Mutating a helical minibinder against a molybdopterin synthase sulfur carrier subunit

The binder covers a surface where hydrophobic side chains from the target's strands and neighbouring loops form a patch, bordered by polar groups and arginines. The target is the molybdopterin synthase sulfur carrier subunit from an unclassified Candidatus Bathyarchaeota archaeon. All structures and outcomes here are computational predictions, and none comes from an assay.

Target sequence: MSARALPVLVSKSLHVSVRFFTTLREVTGKKEETLEFPKGKTVTVDRVLKRLTQRYGREFVEYVYDGKTGEVKGFIQFLVNGRSTSSLKGLATRLADGDVLAIIPPVGGG

Starting binder, 66 residues: SEEEELEEQERRVRRMLRSYIREFRRLRRTNADPDRFEDYLEVIRLLAELLADIRAEKRKARKAKQ

Backbone model:
């Protein structure tokens, strides 16, 4: 028995696939993960990152966020459907249903 | 400025790409896990495409300033 009392209520959903590479595959244990969001609110790269932080905790945070500033590290690259989101505006980039977000960390994990 | 920001992003991505290529070559020399080869190759492909996209955006920014 599971707490799936809301699957039908969440049928109004937007799905985003997140692809992990190198060190982030080790942190998450996955090459890819699909996240589900309610359609009534805009889904951005930042919102996806917050969901991943909730799921993977400190280890994910240490690879993605600068410990001094709390901001996403400038040398992590975010690609939406293989296309650049620019680090200057990347966190505010909107995601549509079926979009794929690739998160590429620096070599060595830092 | 926008153009300066694109130049900085290009430098960062180029540096990342070189780092991934160097690490890929090191992994090949040390006979590392094949899954890591494929992982690194996929990243190299993605970064090369990102670099091409940034360069295209720089050309557009320069043309718009003309």
């Amino acid at each position: 028995m599971s707490a799936r009392a809301l699957p039908v209520l969440v049928s109004k959903s937007l799905h985003v696939s997140v692809r992990f590479f190198t060190t982030l595959r080790e942190v998450t244990g996955k090459k890819e993960e699909t996240l589900e969001f309610p359609k009534g609110k805009t889904v951005t790269v930042d919102r996806v990152l917050k969901r991943l932080t909730q799921r993977y905790g400190r280890e994910f945070v240490e690879y993605v966020y600068d410990g001094k500033t709390g901001e996403v590290k400038g040398f992590i690259q975010f690609l939406v459907n293989g296309r650049s989101t620019s680090s200057l505006k990347g966190l505010a980039t909107r995601l549509a249903d079926g979009d794929v977000l690739a998160i590429i960390p620096p070599v060595g994990g830092g | 400025s926008e153009e300066e920001e694109l130049e900085e992003q290009e430098r960062r991505v180029r540096r990342m790409l070189r780092s991934y290529i160097r690490e890929f070559r090191r992994l090949r020399r040390t006979n590392a896990d094949p899954d890591r080869f494929e992982d690194y190759l996929e990243v190299i492909r993605l970064l090369a495409e990102l670099l091409a996209d940034i360069r295209a955006e720089k050309r557009k920014a320069r043309k718009a300033k003309q």

On binder helix 1, Tyr20 lies against target Thr22, Ile104, Pro106 and Val107. On helix 2, Val43, Leu46, Leu47 and Leu50 together cover target Phe21, Leu79 and Ile104, while Asp39 and Glu42 pair with target Arg25 and Arg19, respectively. Every mutation is in the binder, and each design is built on and compared with the incumbent, the best design so far.

1. Glu5Lys and Arg12Lys change helix 1, where Glu5 has no lasting contact and Arg12 hydrogen bonds to the backbone of target Gly74. After these mutations, the binder is predicted to gain affinity over the start, and both are carried forward. Lys5 stays free, while Lys12 gives up the hydrogen bond and rests against target Phe75. Its methylene chain may suit that ring, although neither mutation can be credited separately.

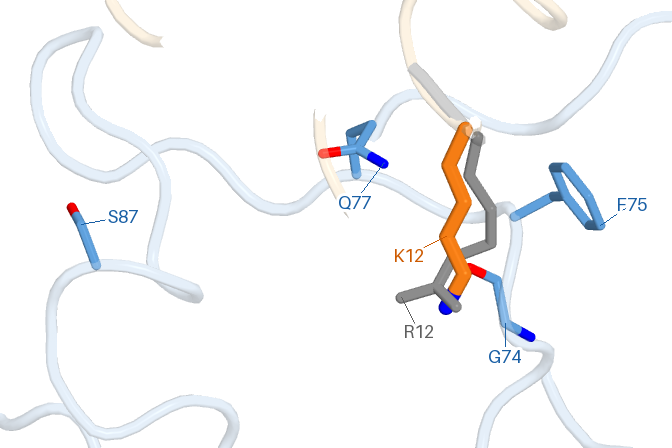
Arg12Lys near target Gly74, Phe75, Gln77 and Ser87, with the old side chain gray, the new one orange and target residues blue. Each close-up shows one of several predicted models, with close polar atoms joined by dashes; the text counts only contacts that most of the models share.

2. Lys5Gln, Tyr20Lys and Tyr40Phe come together. Lys5 is free, Tyr40 on helix 2 touches target Thr22, and Tyr20 hydrogen bonds to target Thr22 and the Pro105 backbone. Per the model, binding moves sharply downward. No reliable bound arrangement emerges, so there are no new contacts to interpret. A plausible cause is the charged lysine replacing an aromatic ring in largely hydrophobic surroundings.

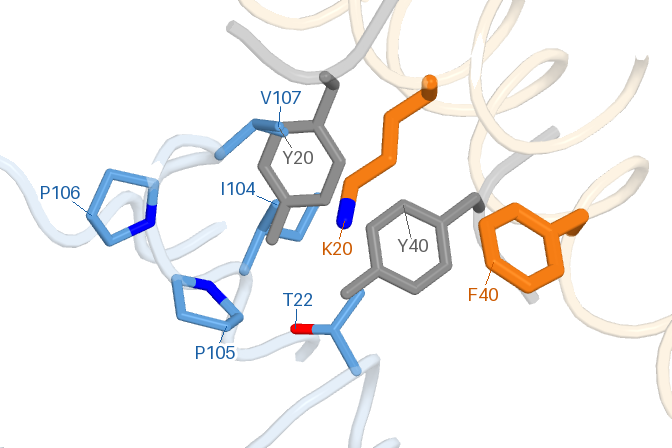
Tyr20Lys and Tyr40Phe, with target Thr22, Ile104, Pro105, Pro106 and Val107.

3. Lys63Ala shortens a residue near the end of helix 2 that has no regular partner on the target. Modelled in complex, the variant seems no different as a binder, and it is not kept. Alanine makes no contact either, as expected away from the interface.

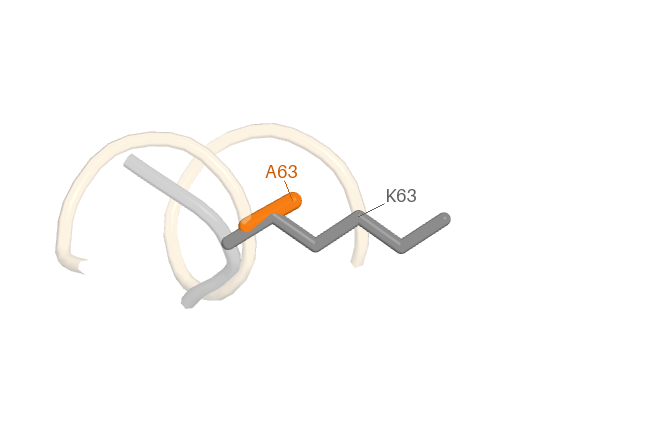
Lys63Ala, with no target residue close enough to draw.

4. Glu23Leu, Glu42Leu and Val43Leu add leucines to both helices. Glu23 touches target Val107, Glu42 and Val43 touch target Phe21, and in the incumbent Glu42 forms salt bridges with target Arg19 and Arg25. With these in place, predicted binding is far weaker. The leucines keep the nonpolar contacts and Leu43 reaches target Ile104, but the position 42 salt bridges vanish, as do the hydrogen bonds from binder Tyr20 and Asp39 to target Thr22. New contacts elsewhere, including binder Arg36 with target Glu26, suggest a shift into a poorer fit.

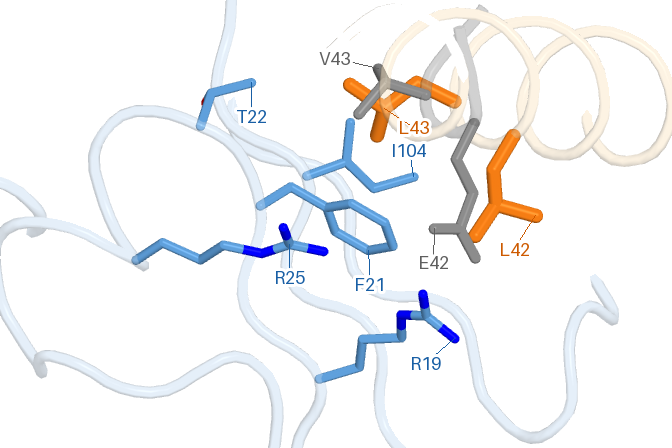
Glu42Leu and Val43Leu, with target Arg19, Phe21, Thr22, Arg25 and Ile104.

5. Lys12Glu reverses the charge of the residue lying against target Phe75. All told, the variant is predicted to bind more weakly. Glu12 only grazes target Gly74 and Gln77, and binder Leu50 loses Gln77. A shorter, acidic side chain is probably a poorer partner for the aromatic ring.

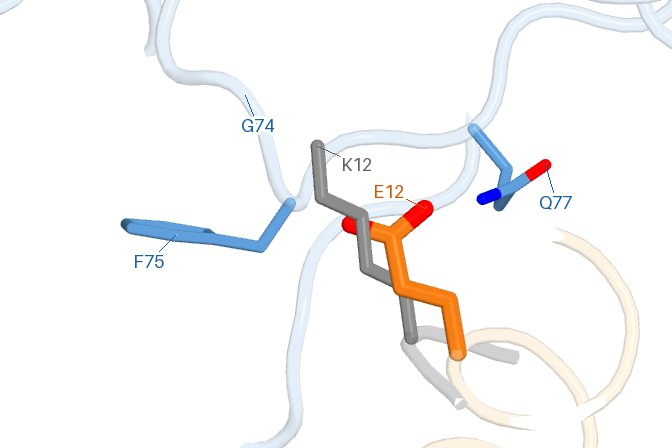
Lys12Glu, with target Gly74, Phe75 and Gln77.

6. Met16Tyr changes a helix 1 residue touching target Phe75, Gln77 and Ile104, and Glu42Arg replaces the partner of target Arg19 and Arg25. After both, the binder is expected to show a large loss in affinity. Tyr16 hydrogen bonds to the target Phe75 backbone but retains only Gln77 as a packing partner, while Arg42 sits near the like charge of target Arg25. A rigid ring's poorer fit and charge repulsion could both contribute.

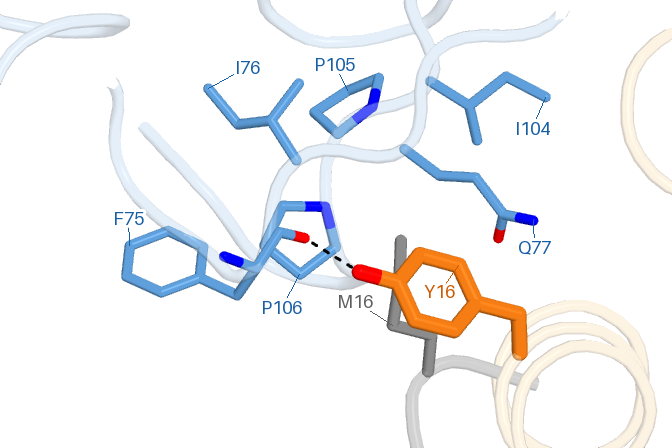
Met16Tyr, with target Phe75, Ile76, Gln77 and Ile104 to Pro106.

7. Tyr20Met and Glu42Asp alter the tyrosine bonded to target Thr22 and Pro105 and the glutamate bridging the target arginines. Computed binding falls far below the incumbent's. Met20 touches target Thr22 and Val107 without either hydrogen bond, and Asp42 keeps only target Phe21. Methionine probably cannot stand in for the ring and hydroxyl, though this design does not separate the two mutations.

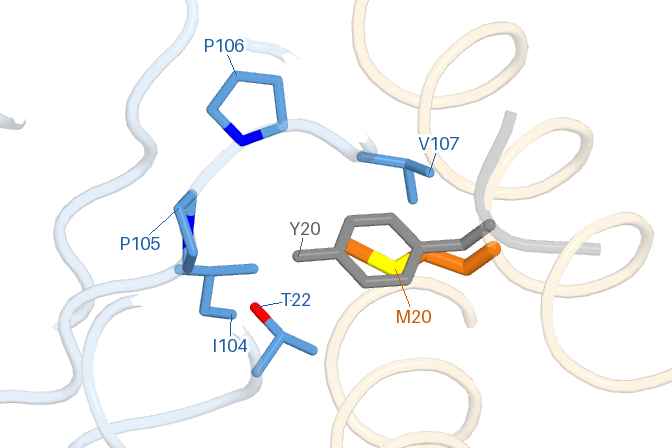
Tyr20Met, with target Thr22 and Ile104 to Val107.

8. Thr30Gln changes a helix 1 residue with no persistent target contact. The modelled variant appears to bind about as well as the incumbent, which stays. Gln30 also remains clear of the target, which likely explains the indifference.

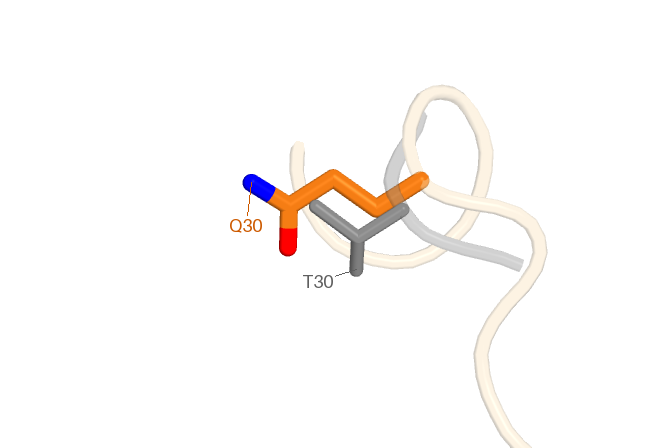
Thr30Gln, with no target residue within drawing range.

9. Lys5Val, Asp39Asn and Glu42Asp change a free position and both acids facing the target arginines. Asp39 touches target Phe21, hydrogen bonds to the Thr22 backbone and forms a salt bridge with Arg25. With these in place, predicted binding is much weaker. Val5 is free, Asn39 keeps the backbone bond but offers target Arg25 a neutral hydrogen bond, and Asp42 pairs with Arg25 but not Arg19. Binder Leu47 and Leu50 also lose contacts. Reduced charge pairing is one plausible cause.

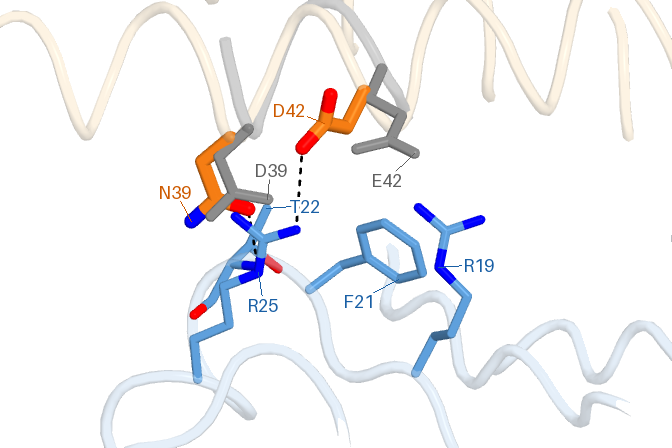
Asp39Asn and Glu42Asp, with target Arg19, Phe21, Thr22 and Arg25.

10. Lys12Glu, Glu23Arg and Asp39Asn alter residues whose target partners include Phe75, Val107 and Arg25, respectively. Overall, the variant is computed to bind far more weakly. Arg23 adds a hydrogen bond to the target Gly108 backbone, but Glu12 leaves Phe75, Asn39 lacks the salt bridge, and binder Leu47 and Leu50 lose packing. Lys12Glu is already unfavorable alone, and neutralizing Asp39 may add to the cost.

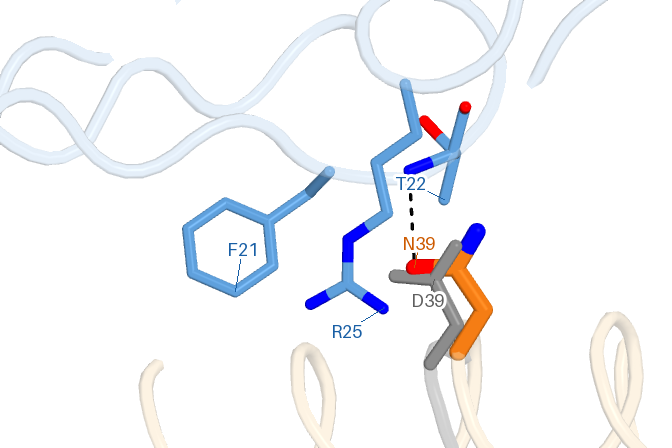
Asp39Asn, with target Phe21, Thr22 and Arg25.

11. Val13Phe enlarges a helix 1 residue that just brushes target Gln77, and Glu42Arg reverses the charge facing target Arg19 and Arg25. After these mutations, the binder is predicted to lose affinity. Phe13 settles against target Gln77 and Ser84, but Arg42 lies near Arg19, and binder Tyr20 loses its hydrogen bond to target Thr22. Repulsion and that lost bond may outweigh the added packing.

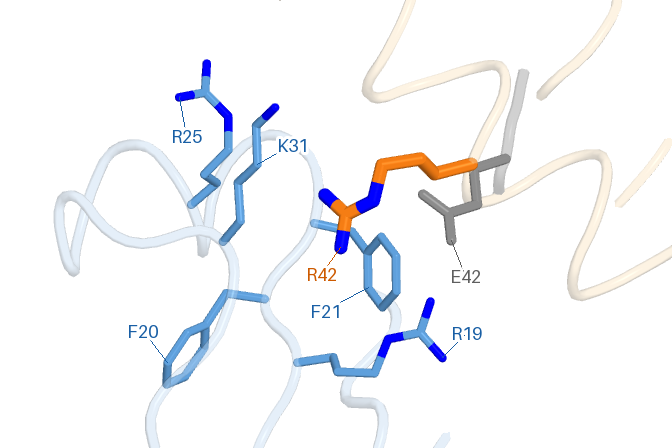
Glu42Arg, with target Arg19, Phe20, Phe21, Arg25 and Lys31.

12. Lys12Arg, Tyr20Ala and Glu42Arg change the partners of target Phe75, of Thr22 and Pro105, and of the arginines. Per the model, binding drops steeply. Arg12 touches target Phe75 and restores the Gly74 backbone bond, but Ala20 and Arg42 scarcely reach target Val107 and Phe21, respectively. A new salt bridge from binder Asp35 to target Arg25 apparently cannot make up for the missing ring and the charge reversal.

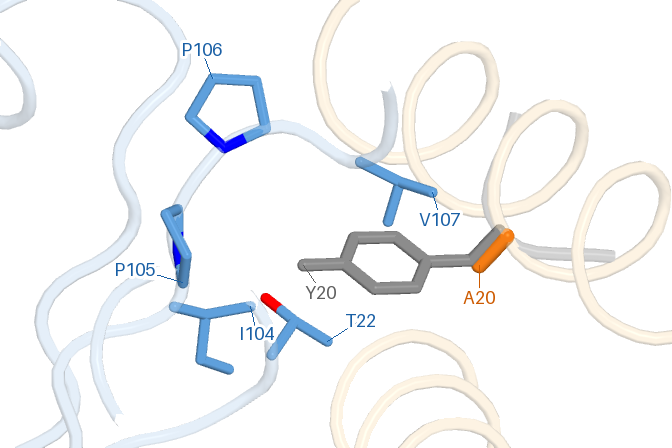
Tyr20Ala, with target Thr22 and Ile104 to Val107.

13. Leu46Ile moves the branch point of a helix 2 side chain lying on target Phe21, Leu79 and Ile104. Modelled in complex, the variant looks like a stronger binder and becomes the incumbent. Ile46 keeps target Phe21 and Ile104, while both it and binder Leu50 lose Leu79. The gain belongs to this mutation alone, but the contacts do not explain it.

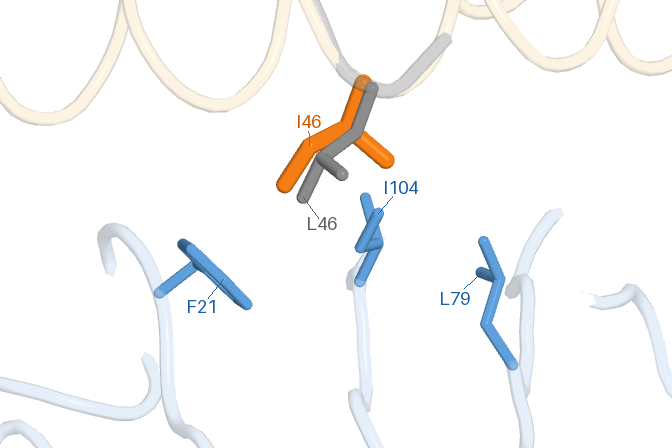
Leu46Ile, with target Phe21, Leu79 and Ile104.

14. Lys5Tyr and Phe37Ile, one on each helix, change residues without lasting contacts, and Leu50Val shortens one touching target Gln77 and Ser84. With all three in place, predicted binding is stronger, and they are carried forward. Tyr5 lies against target Ser86 and hydrogen bonds to its backbone, Val50 meets target Leu79, and Ile37 stays off the interface. Binder Val43 also gains target Ile104. A longer footprint or closer seating of helix 2 could be responsible.

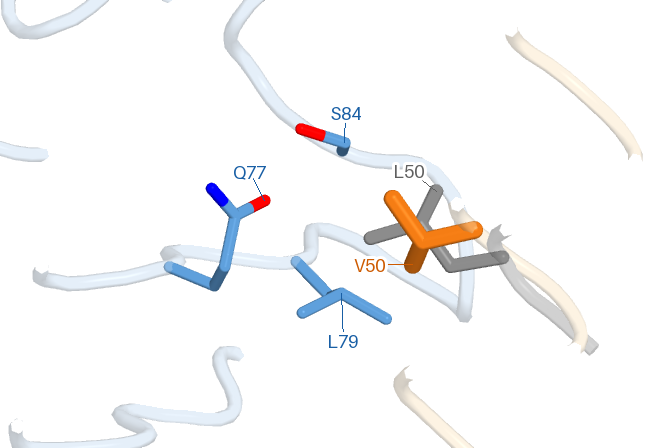
Leu50Val, with target Gln77, Leu79 and Ser84.

15. Tyr20Leu and Glu42Asp replace the hydrogen bonding partner of target Thr22 and Pro105 and the salt bridge partner of Arg19 and Arg25. All told, the variant is expected to bind far more weakly. Leu20 touches only target Val107, and Asp42 has no stable contact. Hydrophobicity alone seems insufficient at position 20, though both mutations remove interactions.

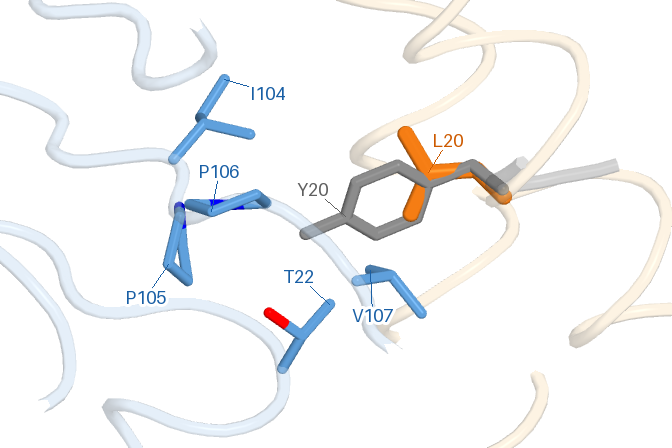
Tyr20Leu, with target Thr22 and Ile104 to Val107.

16. Tyr5Asn, Ser19Phe and Tyr20Val all fall on helix 1. Tyr5 contacts target Ser86, Ser19 touches target Val107, and Tyr20 spans target Thr22, Ile104, Pro105 and Val107. After these mutations, the binder shows a predicted loss in affinity. Asn5 lets go of the target, Phe19 only skims target Val107, Gly109 and Gly110, and Val20 keeps just Val107. Binder Tyr40 gains target Val107, probably too little to replace what the two mutated tyrosines provide.

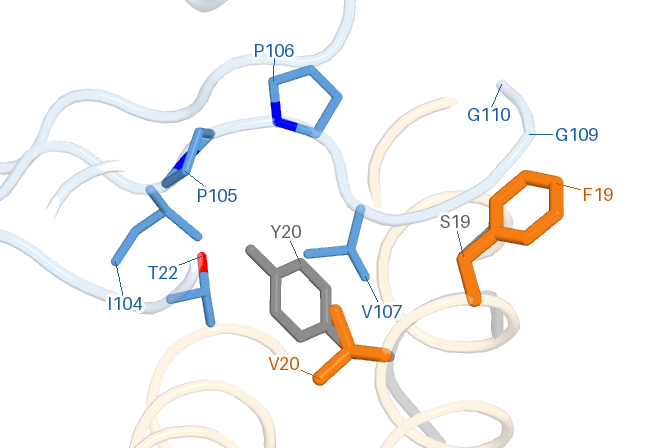
Tyr20Val and Ser19Phe, with target Thr22, Ile104 to Val107, Gly109 and Gly110.

17. Glu42Asp alone shortens the acid that touches target Phe21 and pairs with Arg19 and Arg25. Per the model, binding moves neither up nor down to any real degree, and Glu42 stays. Asp42 holds no steady contact, so those salt bridges appear dispensable in this incumbent. That points to Tyr20Leu as the main cost in design 15. It also casts suspicion on Tyr20Met and Asp39Asn in designs 7 and 9, less firmly because their background differs.

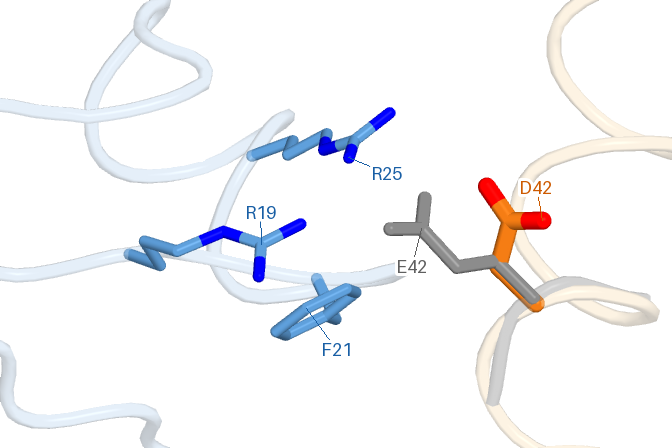
Glu42Asp, with target Arg19, Phe21 and Arg25.

The best overall is design 14, which differs from the start by Glu5Tyr, Arg12Lys, Phe37Ile, Leu46Ile and Leu50Val. It is predicted to bind far better than the start, with a confidently modelled interface.

Final sequence: SEEEYLEEQERKVRRMLRSYIREFRRLRRTNADPDRIEDYLEVIRILAEVLADIRAEKRKARKAKQ

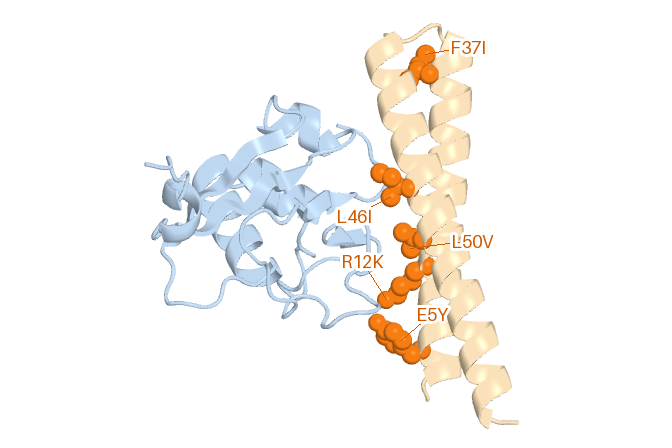
The final complex, with the target pale blue, the binder pale orange and side chains that differ from the start as orange spheres.

The predictions favor a tyrosine at binder position 20, its ring against target Ile104 and Val107 and its hydroxyl bonded to Thr22 and the Pro105 backbone. Every design replacing it fares worse, although each carries other mutations too. Along the same helix, they favor Lys12 against target Phe75 and a flexible, hydrophobic Met16 reaching Phe75, Gln77 and Ile104. On helix 2, they favor aliphatic side chains at 43, 46, 47 and 50 over target Phe21, Leu79 and Ile104. Isoleucine at 46 is the only improvement seen in isolation, while Tyr5, Ile37 and Val50 are supported as a group.

Beside the target arginines, the predictions favor aspartate at binder position 39 and accept either acid at 42 in the final design. Avoid glutamate at 12 and, on the evidence of combined mutations, asparagine at 39 and arginine or leucine at 42. The mutations tried at 30 and 63, away from the target, make no appreciable difference to predicted binding.